Student: What surface of the target does this nanobody cover?

Tutor: A helix and a neighbouring lysine-rich loop on an RTX toxin hemolysin-type calcium-binding protein from Hyphomicrobiales. Every structure and binding effect we discuss is computed, not measured.

Student: Here are the starting sequences, numbered sequentially along each chain.

Target: MKECSTKYQAAKGDGSAKDKKWNDFRAKFCGADAAAADKEDEADVAKTTDKEPEKATTAAPKSVKFPKAIDKKYSSEAPAKGRLHTCVDAYHAAKDAGSLGDLKWIQKGGGYWSLCNSSIKAAG

Nanobody: QVQLVETGGGLVQAGGSLRLSCATSGFTSSYGYRGWYRQAPGKERELVASIFSSGITDYADSVKGRFTISRDNAKNTISLEMNSLKPDDTAVYYCNIRDVFDPDYENWGQGTQVTVSS

Predicted complex (target, then binder):
Amino acid sequence: MKECSTKYQAAKGDGSAKDKKWNDFRAKFCGADAAAADKEDEADVAKTTDKEPEKATTAAPKSVKFPKAIDKKYSSEAPAKGRLHTCVDAYHAAKDAGSLGDLKWIQKGGGYWSLCNSSIKAAG
Amino acid sequence: QVQLVETGGGLVQAGGSLRLSCATSGFTSSYGYRGWYRQAPGKERELVASIFSSGITDYADSVKGRFTISRDNAKNTISLEMNSLKPDDTAVYYCNIRDVFDPDYENWGQGTQVTVSS
Repeated sequence: MKECSTKYQAAKGDGSAKDKKWNDFRAKFCGADAAAADKEDEADVAKTTDKEPEKATTAAPKSVKFPKAIDKKYSSEAPAKGRLHTCVDAYHAAKDAGSLGDLKWIQKGGGYWSLCNSSIKAAG
Repeated sequence: QVQLVETGGGLVQAGGSLRLSCATSGFTSSYGYRGWYRQAPGKERELVASIFSSGITDYADSVKGRFTISRDNAKNTISLEMNSLKPDDTAVYYCNIRDVFDPDYENWGQGTQVTVSS
């Protein structure tokens, strides 16, 4: 909601939401910004290779779950690819559940990919 | 306790069709893999088809275009429609569920025999 509030103030400044109340603006316009952010995030997922990500420097959020092993679906792949593919599946599961909060696939200090990769390696 | 029960196996002529069904009961994860594996005599158990909680499916190369996995969350069932069956499809077919976040949470059915005669 903070991002949506910022966009509302900007829209009031350029006149595009001048006559609109906050609730009407939120209902109409915040879905589009969320979709654009998700599209960018999924593009980052698609670009990720099996190269080791930079190690996370921040603690994993307590509310976010990570796999503890390479899924057996990927057991015939090289370990780095198996970790990546397992983490992509886990990321999408967490996103569908709404349990990621603000955590992106890649972000400064450690996104889902780097945290997930570390979770699998620490268990193994 | 989680239980998985397979039905629908049997004897069928090459080129024929079968539909396997797996009834699930007990507590199961909403987010994870559900799938079918098979094991022919003297061979390792192999993945046939899987369906992820998002609906994304994956198939072994040997069954692509012939088999279709589906799930019905209201009935807690997982189905495998098998068409254009070949003698090489002869195996015991196992239903499997597992949690994407917990590799120790995995459950198997008892298996159902599929035999494809030439």

Each trial alters the parent, the best design so far. The first is S29->G + S53->W + I56->L. Binder S53, in CDR2, grazes target A93; the other two make no steady contact. Is the predicted binding tighter or looser?

Tutor: Looser, by prediction, so the parent stays. The variant has no reliable placement on the target, and the sparse original contacts don't explain why.

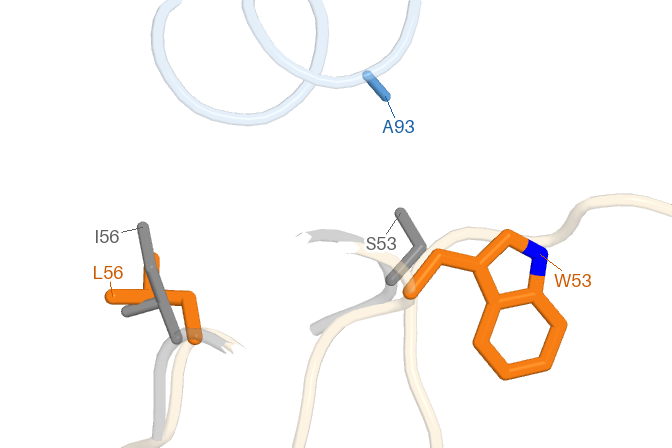
S53->W + I56->L on the parent's pose near target A93, with old side chains gray, new ones orange and target residues blue. The close-ups each come from a single predicted structure, whose polar contacts are dashed; the discussion ignores those that don't recur across predictions.

Student: In CDR3, binder R98 forms a salt bridge with target D71, E106 forms one with K72, and both lean on K72. Is R98->Q + E106->R predicted to bind weaker or stronger?

Tutor: Most likely far weaker, with no dependable pose predicted. Glutamine lacks the charge to pair with D71, and arginine at 106 probably repels K72.

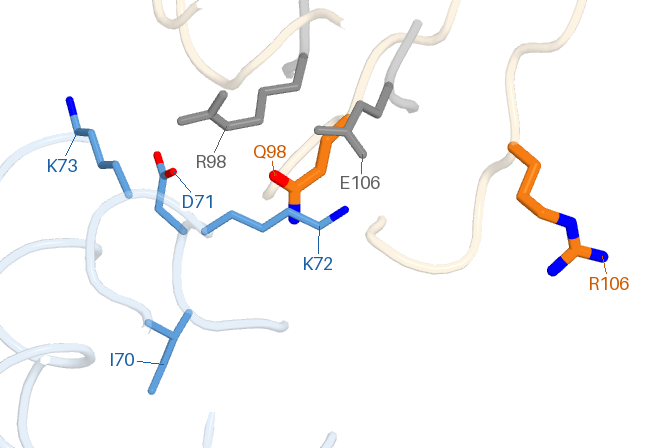
R98->Q + E106->R beside target D71, K72 and K73.

Student: In CDR1, binder S30 has no steady partner, while Y33 lies against target D71 and D89 and hydrogen-bonds to D89. What is the net effect of S30->K + Y33->L?

Tutor: A predicted gain, making this the parent. K30 rests on target A97, and L33 just brushes K73 and D89. Binder Y31 adds contacts with K65 and A94, and F52 with H92, while D58 loses its salt bridge to K73 and F101 leaves A93. Perhaps the smaller leucine lets its neighbours settle against the helix, but neither mutation can be credited alone.

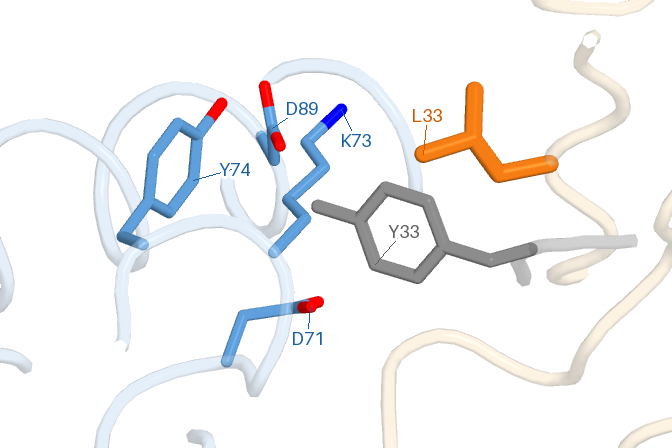
Y33->L among target D71, K73, Y74 and D89.

Student: Binder Y31 now covers target K65, A93, A94 and A97. R98 pairs with D71 but sits near the like-charged K73. Does Y31->D + R98->V improve complementarity?

Tutor: No, predicted binding worsens sharply, and the pose becomes uncertain. Aspartate likely suits the nonpolar alanine patch poorly, and valine removes a salt bridge along with any repulsion.

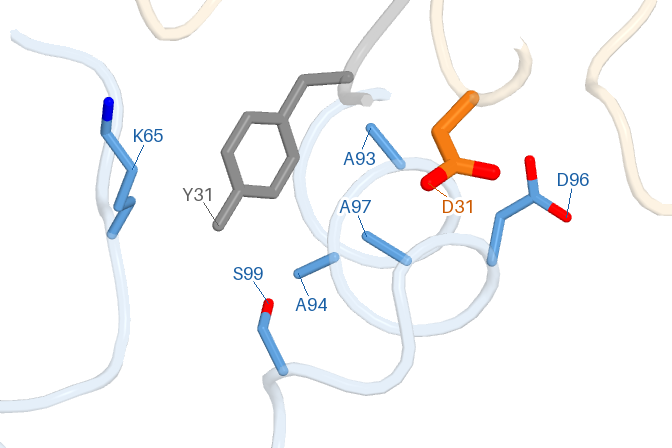
Y31->D on the parent's pose, near target K65, A93, A94 and A97.

Student: In CDR2, binder S50 skims target K73, and F52 lies across D89, H92, A93 and D96. Is the interaction reinforced by S50->T + F52->D?

Tutor: No, it is predicted to be badly undermined, with no convincing fit. The threonine is a modest change, so I suspect the aspartate, which replaces a ring with a negative charge beside two target aspartates.

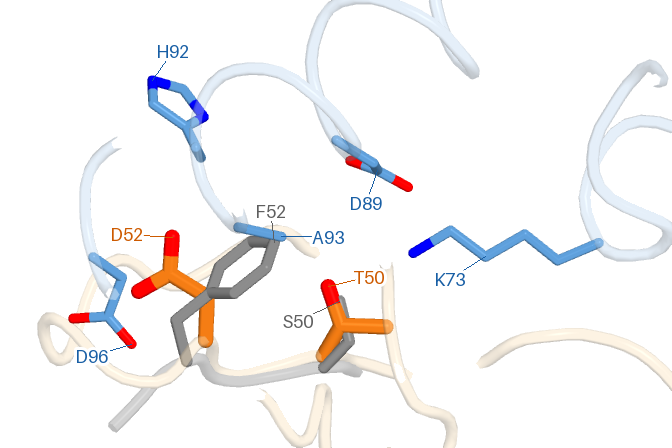
S50->T + F52->D on the parent's pose, near target K73, D89, H92 and D96.

Student: Then comes F52->M + F101->S. Binder F52 has those same helix contacts, and F101, in CDR3, nestles against target K65, F66, P67 and A90. What happens to the bound state?

Tutor: It is predicted to be greatly destabilised, and no clear pose emerges. Serine probably leaves a largely hydrophobic hollow unfilled, while flexible methionine may be a poor substitute for a flat ring.

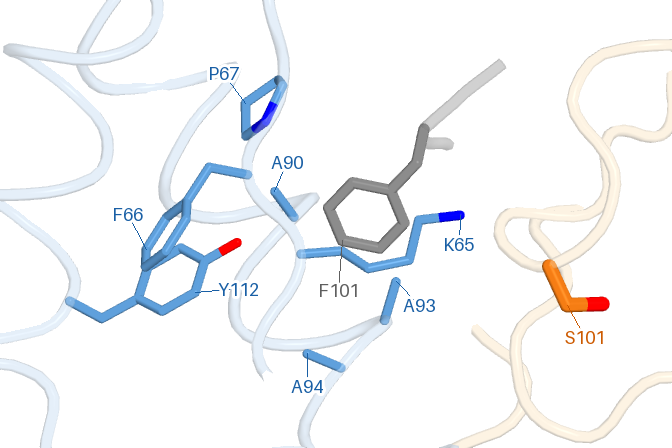
F101->S on the parent's pose, near target K65, F66, P67 and A90.

Student: R98->Y + F101->Y changes the binder's partner for target D71 and its ring beside F66 and A90. Is it expected to bind more tightly or more loosely?

Tutor: Much more loosely, the predictions say, with the placement in doubt. The lost salt bridge could suffice, so we cannot tell whether position 101 tolerates a hydroxyl.

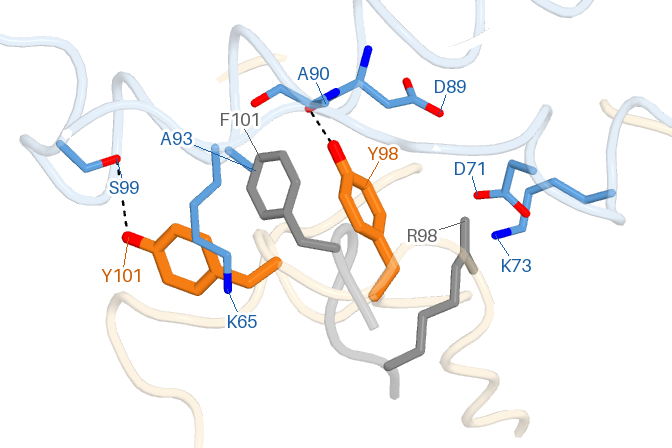
R98->Y + F101->Y near target K65, D71, D89 and A90.

Student: Binder Y31 covers target K65 and the alanine patch, and in this parent S53 hydrogen-bonds to D96, including through backbone. Is modelled binding weaker or stronger with Y31->G + S53->G?

Tutor: Far weaker in the prediction, and without a settled pose. Glycines leave no side chains to pack or hydrogen-bond, and may also make both loops floppier.

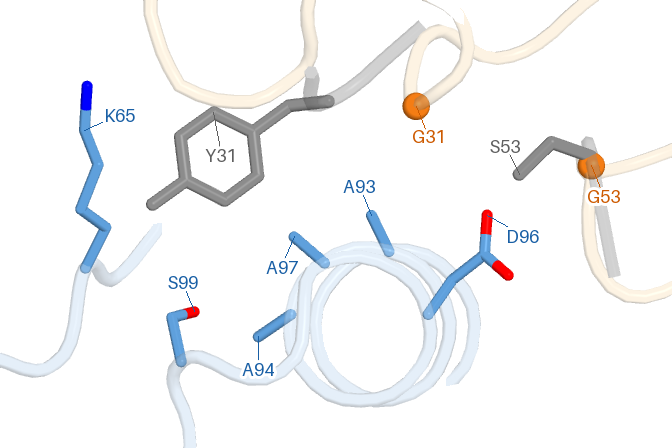
Y31->G + S53->G on the parent's pose, near target A93, A94, D96 and A97.

Student: Binder K30 touches target A97, Y31 the alanine patch and F101 the hollow by F66. What is the net effect of K30->I + Y31->L + F101->E?

Tutor: A large predicted loss, with no trustworthy arrangement. Burying glutamate among nonpolar groups is probably costly, even near K65. Leucine might also cover less than tyrosine, but the effects cannot be separated.

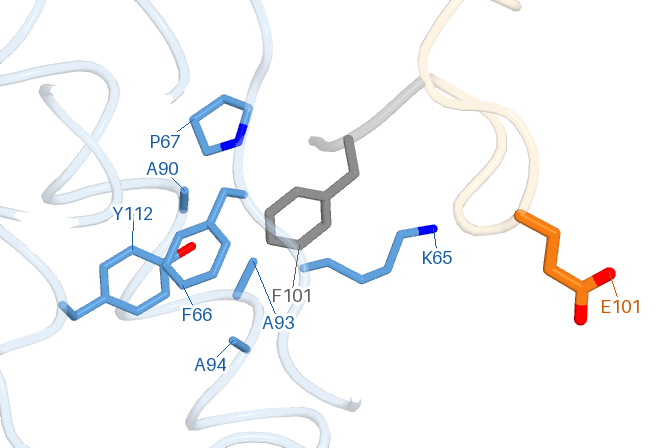
F101->E on the parent's pose, near target K65, F66, P67 and A90.

Student: Binder V100 sits on target A90 and A93, and F52 on the same helix. Does F52->N + V100->N improve the fit?

Tutor: No, modelled binding is much worse, and the binder finds no definite position. Alanine methyl groups offer polar amides no hydrogen bonds, which plausibly makes shedding water unrewarding.

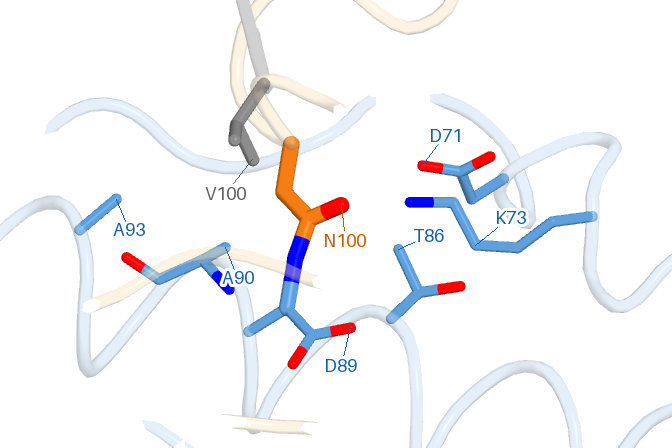
V100->N near target T86, D89, A90 and A93.

Student: Y31->D + F52->D replaces two binder rings lying along the target helix between D89 and A97. Is the interaction reinforced?

Tutor: No, it is expected to be severely undermined, again with an unresolved pose. Two new negative charges would face a helix carrying D89 and D96, probably adding repulsion to lost packing.

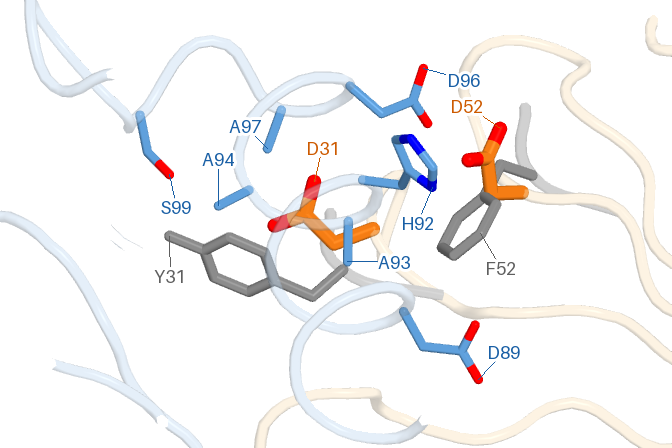
Y31->D + F52->D on the parent's pose, near target D89, H92, A93 and D96.

Student: Next is S29->G + S53->W + Y105->N. Binder S53 hydrogen-bonds to target D96; S29 and Y105 have no steady partners. How would you characterise the impact on the bound state?

Tutor: It is predicted to be greatly stabilised, and this becomes the parent. The pose shifts, with W53 spreading over target H92, A93 and D96. Binder Y31 leaves K65 and A94, meets D96 and hydrogen-bonds to it and to the A97 backbone. K30 releases A97, while G29 and N105 make no steady contact.

The broad indole plausibly helps by covering the helix. Yet S29->G + S53->W also appeared in the first trial, so any benefit seems to depend on context: K30 and L33, N105, or keeping I56.

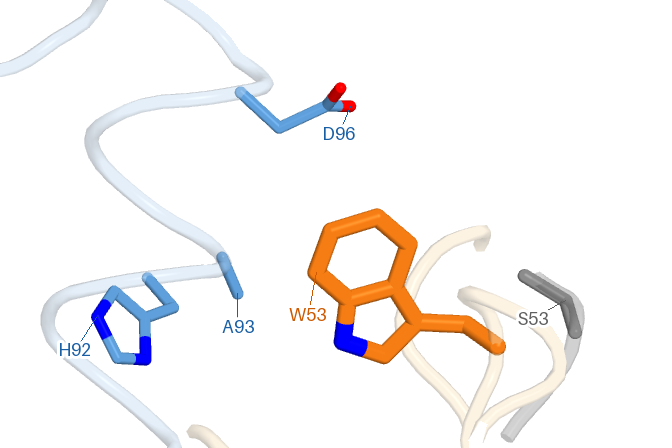
S53->W near target H92, A93 and D96, with the old binder laid onto the new pose.

Student: What about W53->Y + S54->R + D102->N? Binder W53 covers target H92, A93 and D96, and the other two have no lasting contacts. Is the computed binding tighter or looser?

Tutor: Much looser in the prediction, with no secure placement. Tyrosine may cover too little of the helix, though the two charge changes could also be responsible.

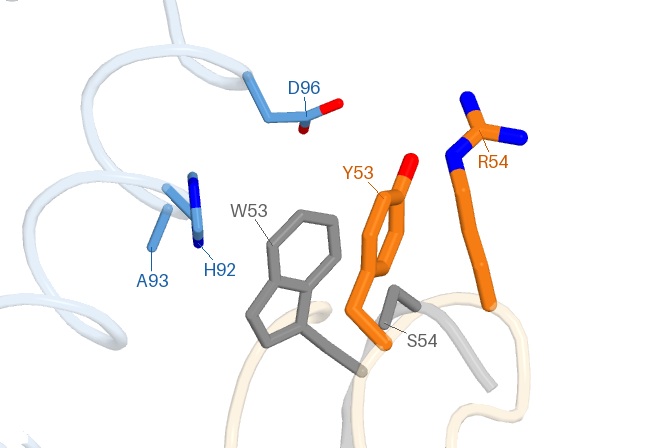
W53->Y + S54->R on the parent's pose, near target H92, A93 and D96.

Student: Binder R98 now lies against target D71 and K72, still pairing with D71, and W53 sits on the helix. Would W53->H + R98->N make predicted binding weaker or stronger?

Tutor: Most likely far weaker, and the modelled pose is unreliable. Histidine offers a smaller, more polar ring, and asparagine is short and uncharged, so both contacts probably suffer.

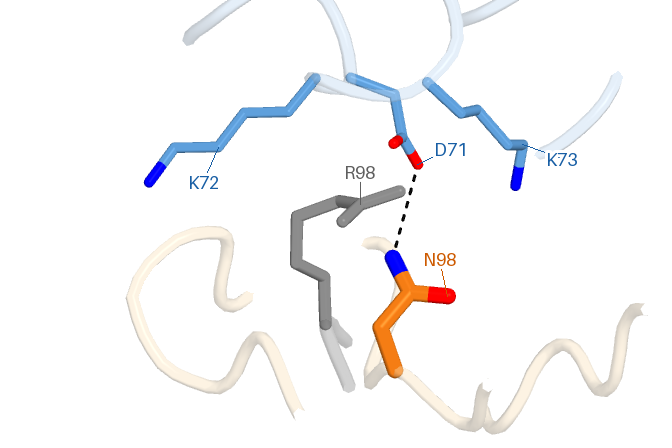
R98->N beside target D71, K72 and K73.

Student: Binder L33 rests on target K73, W53 on the helix, and P103 along P67, A69, I70 and D71. What is the net effect of L33->S + W53->R + P103->M?

Tutor: A large predicted loss, this time with a shifted pose. S33 has no steady contact, R53 makes only a backbone hydrogen bond with target D96, and M103 keeps just D71. Binder Y31 returns to K65 and A94, losing its D96 contact and both hydrogen bonds, and K30 returns to A97. Packing thins at all three mutated sites, which likely explains the drop.

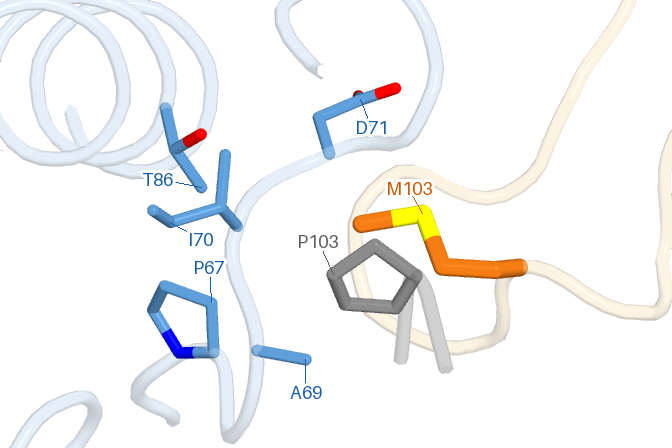
P103->M beside target P67, A69, I70 and D71.

Student: Binder K30 is free of the target in the parent, W53 covers H92, A93 and D96, and R98 pairs with D71. Does K30->N + W53->K + R98->E improve complementarity?

Tutor: No, predicted binding falls steeply, leaving no credible pose. Glutamate probably repels target D71 despite the nearby lysines, and lysine at 53 lacks the indole's broad face.

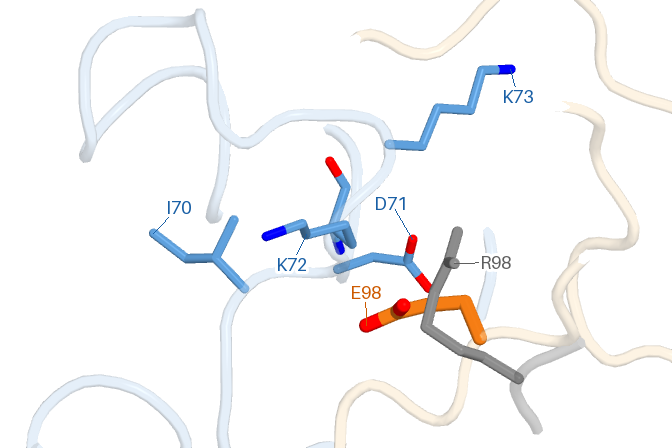
R98->E on the parent's pose, near target D71, K72 and K73.

Student: Binder G32, in CDR1, and S54, in CDR2, make no steady target contact. Is the interaction reinforced by G32->P + S54->N?

Tutor: Yes, it is predicted to be reinforced, so both are kept. N54 makes a backbone hydrogen bond with target K21. Binder F52 gains contact with K73, while R98 loses K72. P32 has no steady partner but may stiffen CDR1; its share is unknown.

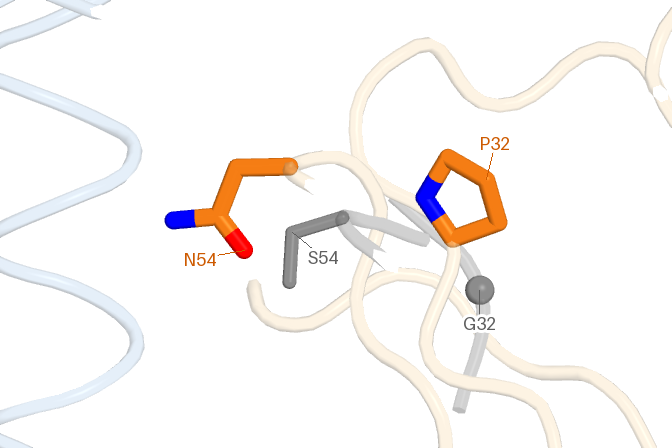
G32->P + S54->N, with no target residue close enough to be drawn.

Student: Which design is best overall?

Tutor: That one, carrying S29->G + S30->K + G32->P + Y33->L + S53->W + S54->N + Y105->N. It is predicted to bind far better than the start, with a confidently modelled interface.

Its sequence: QVQLVETGGGLVQAGGSLRLSCATSGFTGKYPLRGWYRQAPGKERELVASIFWNGITDYADSVKGRFTISRDNAKNTISLEMNSLKPDDTAVYYCNIRDVFDPDNENWGQGTQVTVSS

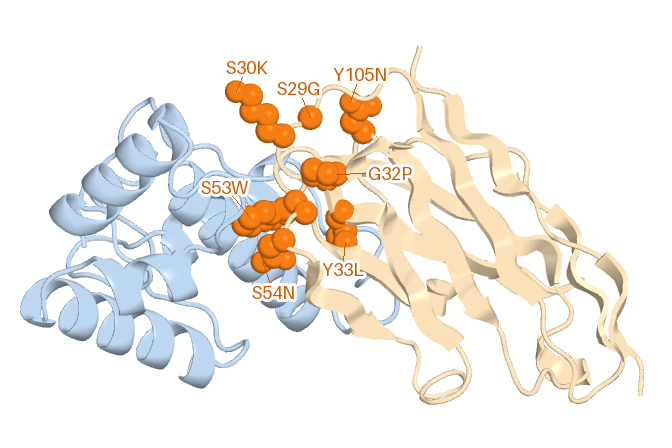
The whole final complex, target pale blue and binder pale orange, with side chains that differ from the start as orange spheres.

Student: So what does this target want from a binder?

Tutor: The predictions favor aromatic side chains along its helix. Binder Y31 covers target A93, D96 and A97 and adds hydrogen bonds, F52 lies on D89 and K73, W53 on A93 and D96, and F101 on K65, A90, A93 and A94.

On the target loop they favor matched charges: binder R98 with D71, D58 with K73, and E106 near K72. Compact, nonpolar P103 lies against P67, A69 and D71, and L33 against K73. Framework Y37, L47 and W108 also flank K72 and K73, though no trial varies them.

They disfavor small or polar replacements for the rings, acidic residues facing D89 and D96, and removing or reversing the charge at 98. Because mutations always come in groups here, these preferences are inferences, and the same mutation can fare differently in another parent.